# Tuning a nanobody against adenylate kinase

The target is adenylate kinase from Nostoc linckia: MRIILLSDSNSIKNVQGKKLAEFYTTSYYDWQFLDDPAVVEAAKDILLKPSWIIDSFPRNLSQCRMITEFDFAIYLKLNQESGKLKEVLQYFQQQNRLTTLNASIETETLFGEILDAILPF

The starting nanobody, numbered sequentially along its chain, is: QVQLQESGGGLVQAGGSLRLSCAASGTTFSSLRFGWYRQAPGKERELVAGIKLNGNTKYADSVKSRFTISRDNAKNTVYLQMNSLKPEDTAVYYCAAIDVYDLEKEYWGQGTQVTVSS

Structure prediction before any mutation:
Amino acid sequence: MRIILLSDSNSIKNVQGKKLAEFYTTSYYDWQFLDDPAVVEAAKDILLKPSWIIDSFPRNLSQCRMITEFDFAIYLKLNQESGKLKEVLQYFQQQNRLTTLNASIETETLFGEILDAILPF
Amino acid sequence: QVQLQESGGGLVQAGGSLRLSCAASGTTFSSLRFGWYRQAPGKERELVAGIKLNGNTKYADSVKSRFTISRDNAKNTVYLQMNSLKPEDTAVYYCAAIDVYDLEKEYWGQGTQVTVSS
Repeated sequence: MRIILLSDSNSIKNVQGKKLAEFYTTSYYDWQFLDDPAVVEAAKDILLKPSWIIDSFPRNLSQCRMITEFDFAIYLKLNQESGKLKEVLQYFQQQNRLTTLNASIETETLFGEILDAILPF
Repeated sequence: QVQLQESGGGLVQAGGSLRLSCAASGTTFSSLRFGWYRQAPGKERELVAGIKLNGNTKYADSVKSRFTISRDNAKNTVYLQMNSLKPEDTAVYYCAAIDVYDLEKEYWGQGTQVTVSS
């Protein structure tokens, strides 16, 4: 299970990323404190693993292209968007591989909606 | 464990309407994704309509615009509103649920007969 978490809120990603990692018995990688060279180095080995949940990567198109295999790109959308994720969101949306969820809801309800989004219809 | 009980089936003239209900009892309703399935004699069971936890819906092409799935979390009930019924809608209709927290937990009702006369 390879999941990319995208959101303008670091706290929402952190809470949901930890819950997902526990549920799927996998690792959550929060790279919010790494600069671009450091996050690229950290990601190289992790992206090759069969299972991961990543946060704060990708941040730009060059980094998007590093991700050759993933299962879900999930955008936890807030009412006020910064625009910082615009290129990354477009990259996944153009491939019809972006799942967008309303993140302005209660934590447990959002977690259930994330799990439901991973299930095929 | 979850138990599903369908109701609202019966005999109806073509062009008529029926509303199916699926009452869920047992565990937490809010963690269940629901679907209505149907099986006509000699055919495979097919998904008619599905509803996710967030309210997103999916419909089979053959029932699109005529059928509406909805859920009422306060009443632990899922509905299938069936309008403009046709003889080819004649089938046993099943309510089914999947627990999003445990994919191995799949629940089925016993089915309700819908018969549409010409």

All structures and binding outcomes here come from computation, not measurement.

## 1. Lys52 to Arg, Asp99 to Asn

The binder's Lys52, in CDR2, rests against target Asp116 and Phe121, while Asp99 in CDR3 makes no lasting contact. Here the two mutations raise predicted binding, and the variant becomes the parent sequence for further changes.

Arg52 keeps both contacts and adds a salt bridge to target Asp116, plus hydrogen bonds to the backbone of Asp116 and Leu119. Arginine's broad guanidinium group can serve several partners at once, a plausible explanation, though Asn99 may contribute.

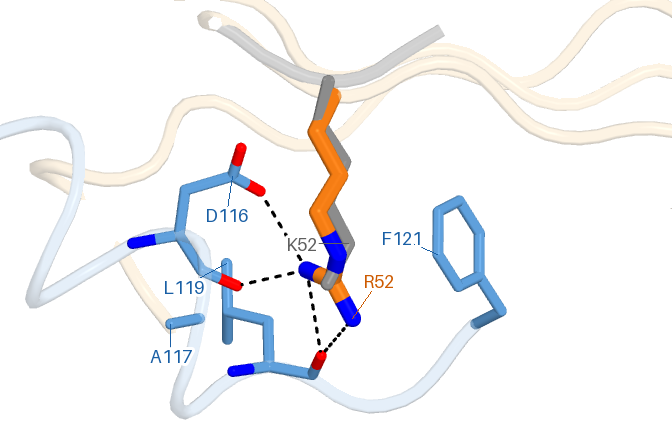
Lys52 to Arg beside target Asp116, Leu119 and Phe121, with the old side chain gray, the new one orange and target residues blue. The close-ups each come from a single predicted structure, whose polar contacts are dashed; some don't hold up in repeat predictions, and the text doesn't count them.

## 2. Arg52 to Asn, Lys58 to Tyr

Binder Arg52 bonds to target Asp116 and Leu119, and binder Lys58 touches target Phe121. The thing to know about this pair of mutations is that it greatly weakens the predicted interaction.

No reliable binding arrangement emerges. Short, neutral asparagine probably cannot replace arginine's bonds, but Tyr58 could share the blame.

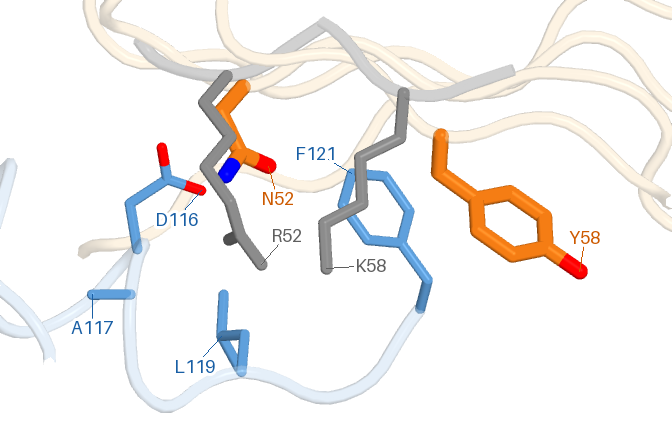
Arg52 to Asn and Lys58 to Tyr, with target Asp116, Leu119 and Phe121.

## 3. Ile98 to Asn, Val100 to Asn

In the binder's CDR3, Ile98 grazes target Leu119, and Val100 lies against target Leu115, Asp116 and Leu119. Asparagine at both positions: predicted binding deteriorates sharply versus the parent sequence.

The nanobody cannot be placed with confidence. Polar amides likely make poor partners for the target's leucines.

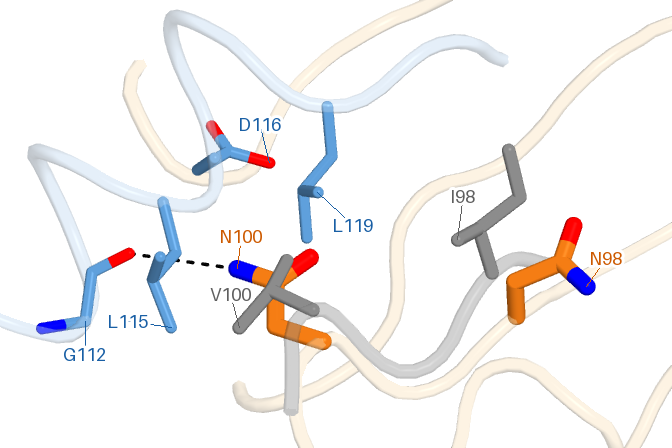
Ile98 to Asn and Val100 to Asn, near target Leu115 and Leu119.

## 4. Ser31 to Asp, Tyr101 to Phe

Binder Ser31, in CDR1, has no stable partner, whereas Tyr101 meets a target helix at Phe111, Gly112 and Leu115. Here the mutations raise computed binding, and both are carried forward.

Phe101 touches the same residues, Asp31 stays unengaged, and binder Val100 loses contact with target Leu115. Dropping the hydroxyl may suit this nonpolar patch, although the contacts do not show which mutation helps.

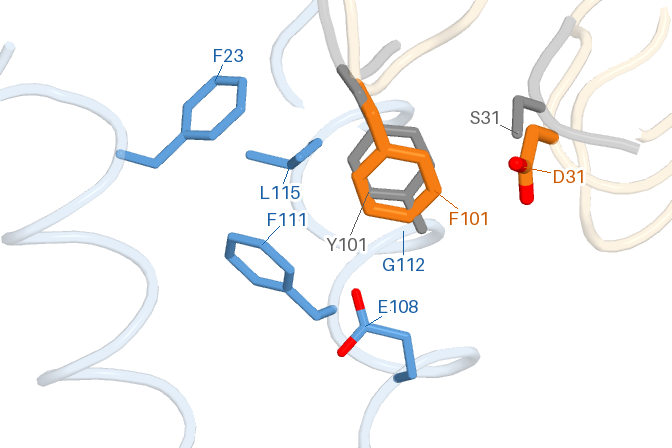
Tyr101 to Phe and Ser31 to Asp, with target Phe111, Gly112 and Leu115.

## 5. Arg52 to Lys, Phe101 to Tyr

This variant reverts binder Arg52, the partner of target Asp116, and binder Phe101, on the helix. The thing to know about these reversions is that they weaken the modelled interaction.

Lys52 lacks arginine's salt bridge and hydrogen bonds. Tyr101 gains a hydrogen bond to the backbone of target Gly112, apparently too little to compensate.

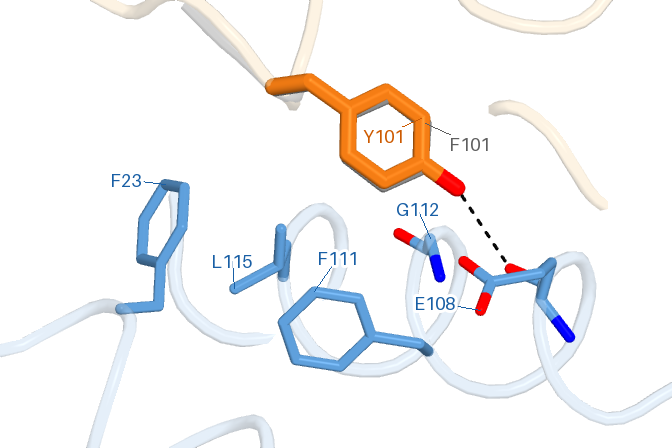
Phe101 to Tyr beside target Phe111, Gly112 and Leu115.

## 6. Leu103 to Pro

In the parent sequence, Leu103 of CDR3 leans on target Phe23. Proline in its place: predicted binding improves, and the mutation is kept.

Pro103 sits against target Leu119 instead. Its ring restricts the backbone and may hold the loop in a shape that fits this hydrophobic spot.

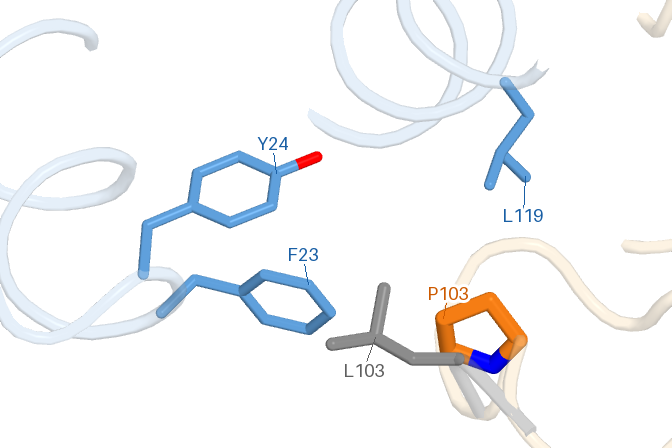
Leu103 to Pro among target Phe23, Tyr24 and Leu119.

## 7. Arg52 to Lys, Pro103 to Glu

Binder Arg52 and Pro103 both reach target Leu119, by a hydrogen bond and by packing, respectively. Here replacing them lowers predicted binding steeply.

Lys52 again forfeits arginine's polar bonds, while Glu103 puts a charge beside that leucine. Both probably cost something.

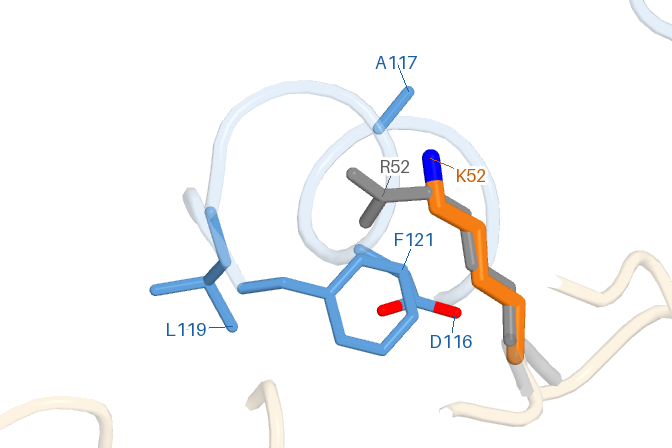
Arg52 to Lys, with target Asp116, Leu119 and Phe121.

## 8. Val100 to Arg

Binder Val100 now nestles among target Gly112, Leu115, Asp116 and Leu119. The thing to know about arginine here is that it severely weakens the computed interaction.

Arg100 keeps those neighbors and hydrogen-bonds to the Gly112 backbone, but binder Arg52 loses its salt bridge to target Asp116. Another long, positive side chain seems to crowd the arginines already there.

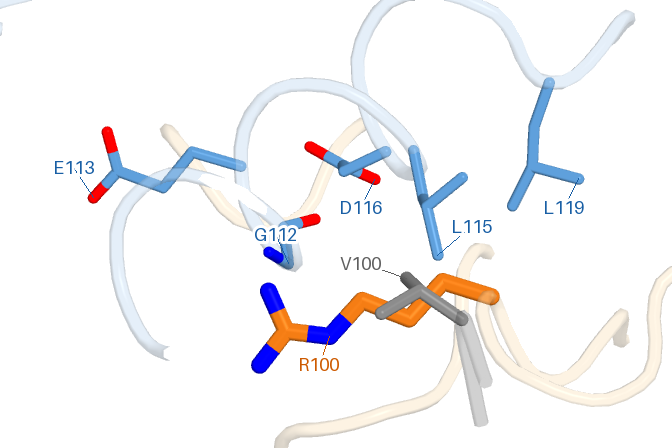
Val100 to Arg, facing target Gly112, Leu115, Asp116 and Leu119.

## 9. Val100 to Lys, Pro103 to Tyr

The compact binder residues Val100 and Pro103 share target Leu119. Lysine and tyrosine in their places: predicted binding falls far below that of the parent sequence.

Lys100 forms a salt bridge with target Glu113, and Tyr103 takes over valine's contacts with target Leu115, Asp116 and Leu119. Binder Arg52 again loses its salt bridge, suggesting that the new contacts displace more valuable ones.

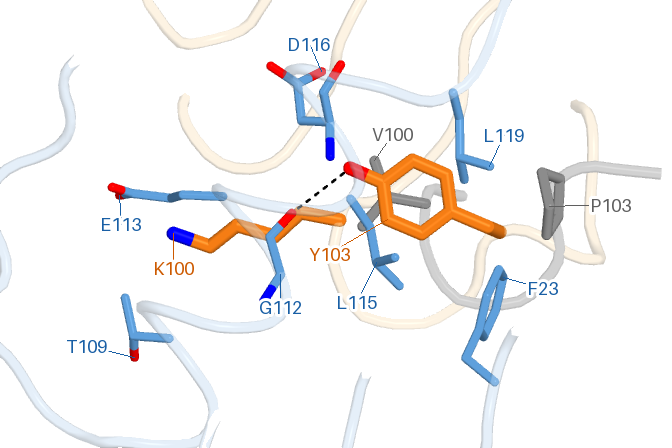
Val100 to Lys and Pro103 to Tyr, with target Glu113, Leu115, Asp116 and Leu119.

## 10. Arg33 to Gly, Arg52 to His

Binder Arg33, in CDR1, hydrogen-bonds to the backbone of target Leu119 and Pro120, while binder Arg52 holds target Asp116. Here the mutations lower expected binding drastically.

No dependable complex is predicted. Removing both arginines presumably releases the end of the target chain.

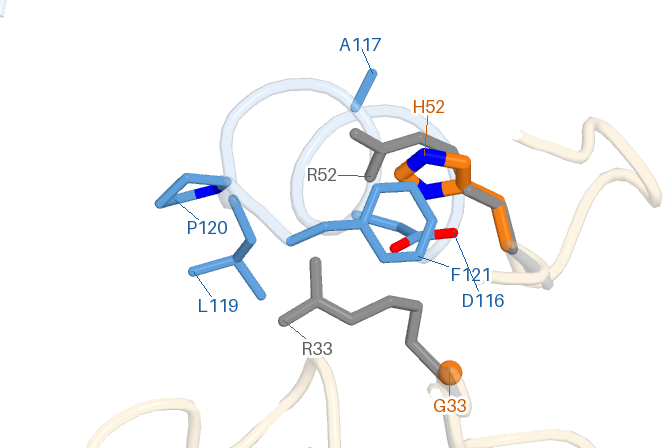
Arg33 to Gly and Arg52 to His, laid onto the earlier design's pose near target Asp116, Leu119 and Pro120.

## 11. Gly50 to Arg, Pro103 to Tyr

Binder Gly50 only brushes target Phe121, and binder Pro103 covers target Leu119. The thing to know about enlarging both is that it greatly weakens the predicted interaction.

Arg50 hydrogen-bonds to the backbone of target Phe121, and Tyr103 still touches Leu119, but binder Arg52 loses its hydrogen bond to that leucine. Added bulk or lost loop rigidity may be responsible.

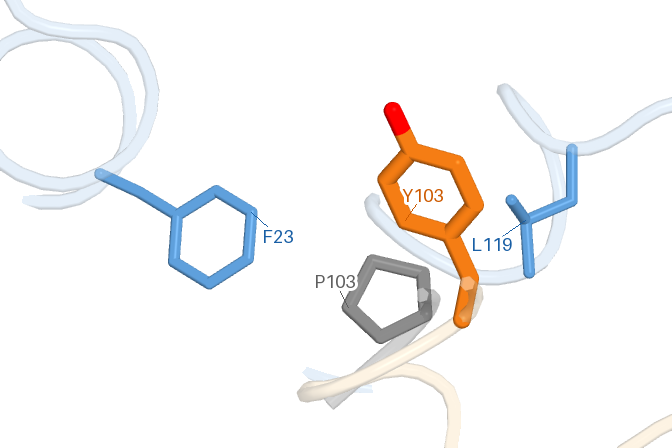
Pro103 to Tyr near target Phe23 and Leu119.

## 12. Leu53 to Tyr

Binder Leu53 contacts target Gly112 and Asp116, and its backbone hydrogen-bonds to the latter. Tyrosine at this position: modelled binding deteriorates versus the parent sequence.

Tyr53 also reaches target Thr109 and Glu113, yet binder Arg52 and Val100 lose their links to target Leu119. The larger ring may nudge the nanobody out of position.

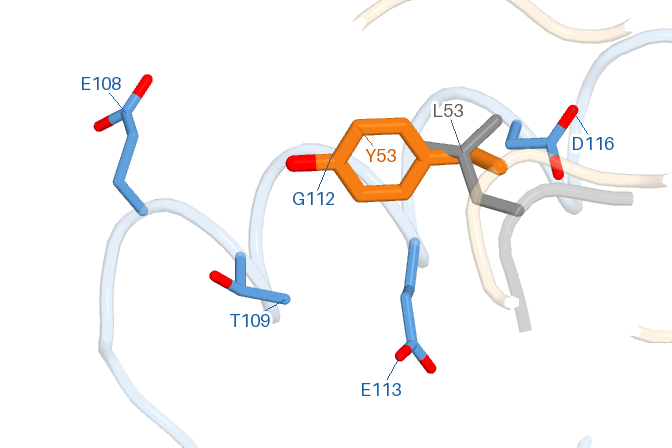
Leu53 to Tyr beside target Thr109, Gly112, Glu113 and Asp116.

## 13. Asp102 to Glu

Binder Asp102 has no consistent contact with the target. Here glutamate keeps predicted binding about steady, and the parent sequence stays unchanged.

Glu102 likewise finds no partner, which probably explains the tolerance, even though binder Arg33 loses its hydrogen bond to target Leu119.

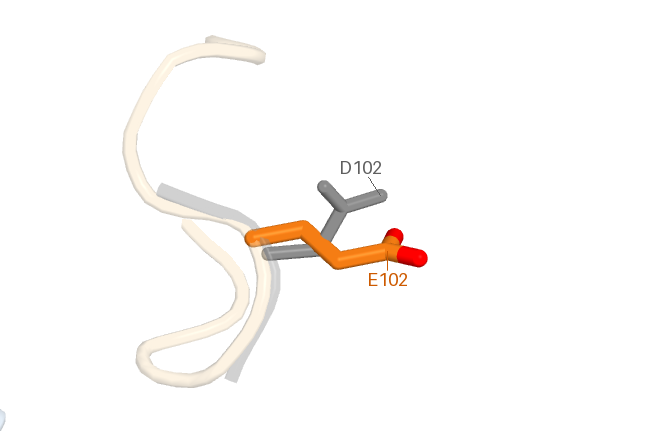
Asp102 to Glu, with no target residue close enough to draw.

## 14. Arg52 to Lys, Phe101 to Tyr, alongside Pro103

These reversions return in a parent sequence containing Pro103, where Arg52 still pairs with target Asp116 and Phe101 rests on the helix. The thing to know about them is that they again weaken the computed interaction.

Tyr101 simply matches phenylalanine's contacts, so the bonds missing from Lys52 are the more visible explanation, though neither mutation is isolated.

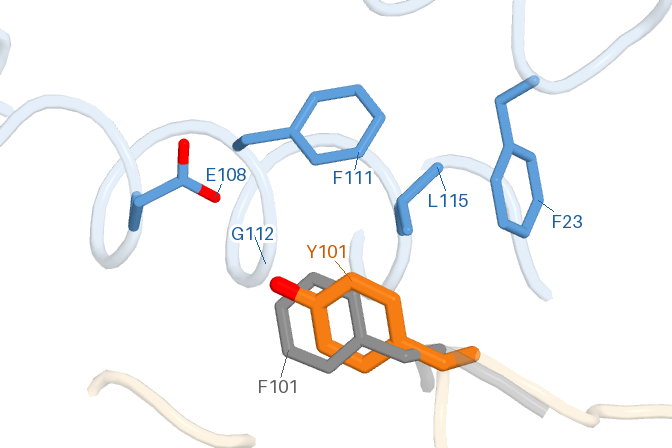
Phe101 to Tyr, with target Phe111, Gly112 and Leu115.

## 15. Arg33 to Ile

Besides bonding to the target backbone, binder Arg33 lies along target Asp116, Leu119 and Phe121. Isoleucine in its place: predicted binding deteriorates dramatically.

No convincing placement remains, even with binder Arg52 intact. This single mutation suggests that position 33 needs arginine's reach and hydrogen-bond donors.

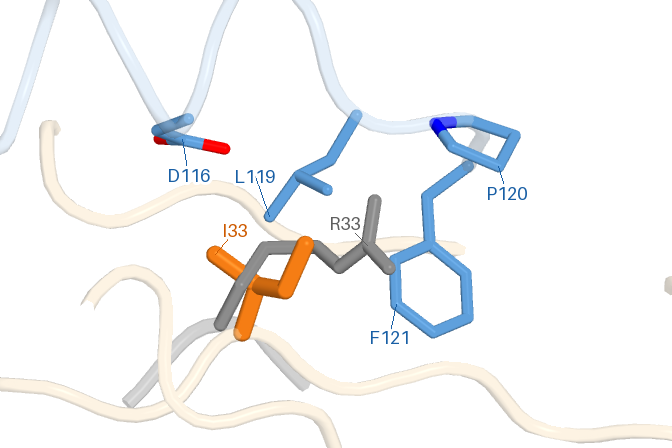
Arg33 to Ile near target Asp116, Leu119, Pro120 and Phe121.

## 16. Leu53 to Arg, Phe101 to Tyr

Binder Leu53 and Phe101 both meet the target helix at Gly112. Here the mutations lower predicted binding.

Arg53 gains a salt bridge to target Glu113. Tyr101 bonds to the backbone of target Glu108 but leaves Phe111, and binder Asn54 loses target Glu113. The new polar bonds may not repay the lost packing.

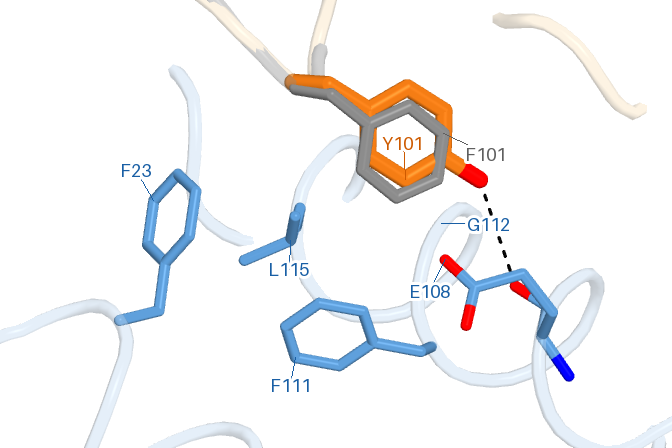
Phe101 to Tyr beside target Glu108, Phe111, Gly112 and Leu115.

## 17. Phe34 to Leu, Ile51 to His

Binder Phe34 and Ile51 make only glancing contact with target Phe121. The thing to know about these mutations is that they leave the predicted interaction essentially alone, and neither is kept.

Both replacements remain just as peripheral, which likely explains why little changes.

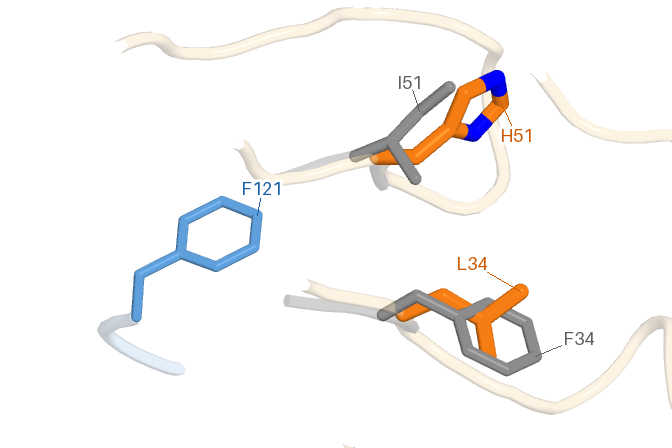
Phe34 to Leu and Ile51 to His, with target Phe121.

## 18. Lys58 to Trp, Ile98 to Asp

Binder Lys58 flanks target Phe121, and binder Ile98 skims target Leu119. Here the mutations lower computed binding substantially.

Trp58 still touches Phe121, but binder Arg33 and framework Leu47 lose it, and Asp98 has no stable contact. Tryptophan may crowd its neighbors, or aspartate may unsettle CDR3.

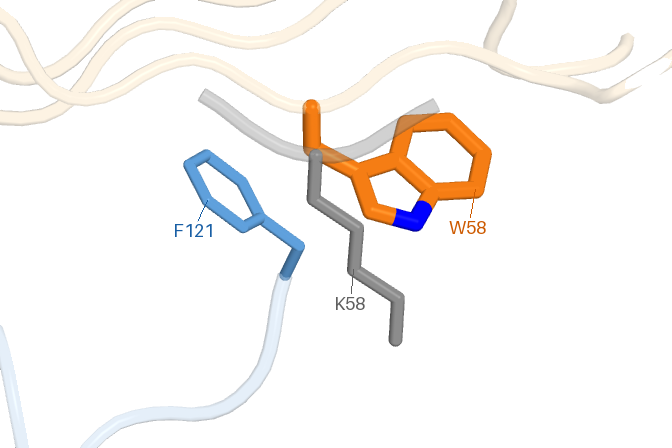
Lys58 to Trp next to target Phe121.

## 19. Arg33 to Val, Arg52 to Tyr

These two binder arginines hydrogen-bond to the target backbone at Asp116, Leu119 and Pro120. Valine and tyrosine instead: predicted binding drops far below that of the parent sequence.

As with every replacement of Arg33, no trustworthy complex emerges, probably because that bonding network is gone.

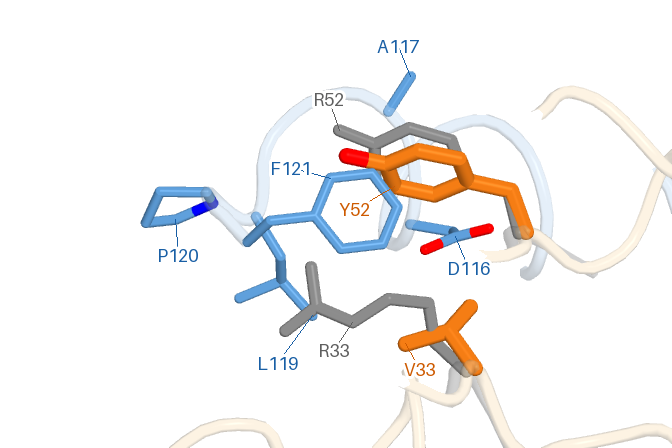
Arg33 to Val and Arg52 to Tyr, laid onto the earlier design's pose near target Asp116, Leu119 and Pro120.

## What this target wants from a binder

The best design is variant 6: QVQLQESGGGLVQAGGSLRLSCAASGTTFSDLRFGWYRQAPGKERELVAGIRLNGNTKYADSVKSRFTISRDNAKNTVYLQMNSLKPEDTAVYYCAAINVFDPEKEYWGQGTQVTVSS

It carries Ser31 to Asp, Lys52 to Arg, Asp99 to Asn, Tyr101 to Phe and Leu103 to Pro. Its interface is confidently modelled, and it is predicted to bind far better than the starting nanobody.

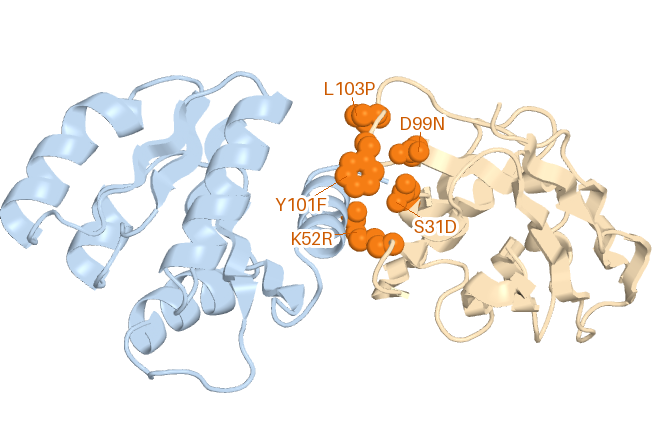
The final complex, with the target pale blue, the binder pale orange and the mutated side chains as orange spheres.

The predictions favor arginines at binder positions 33 and 52, hydrogen-bonding to the backbone near the target's end, with Arg52 also pairing with target Asp116. Beside them, they favor nonpolar binder residues, Leu53, Val100, Phe101 and Pro103, covering the target from Phe111 to Leu119. Binder Leu47 and Lys58 flank target Phe121. Single mutations support the choices at positions 33, 53, 100 and 103, while the evidence for 52 and 101 comes from paired changes.

Binder positions 34, 51 and 102 appear to tolerate the substitutions tried. The predictions argue against replacing either arginine, putting long, charged side chains at position 100, or adding bulk at 53 or 103. On this surface, an extra contact is unlikely to pay if it disturbs the bonds around target Asp116 and Leu119.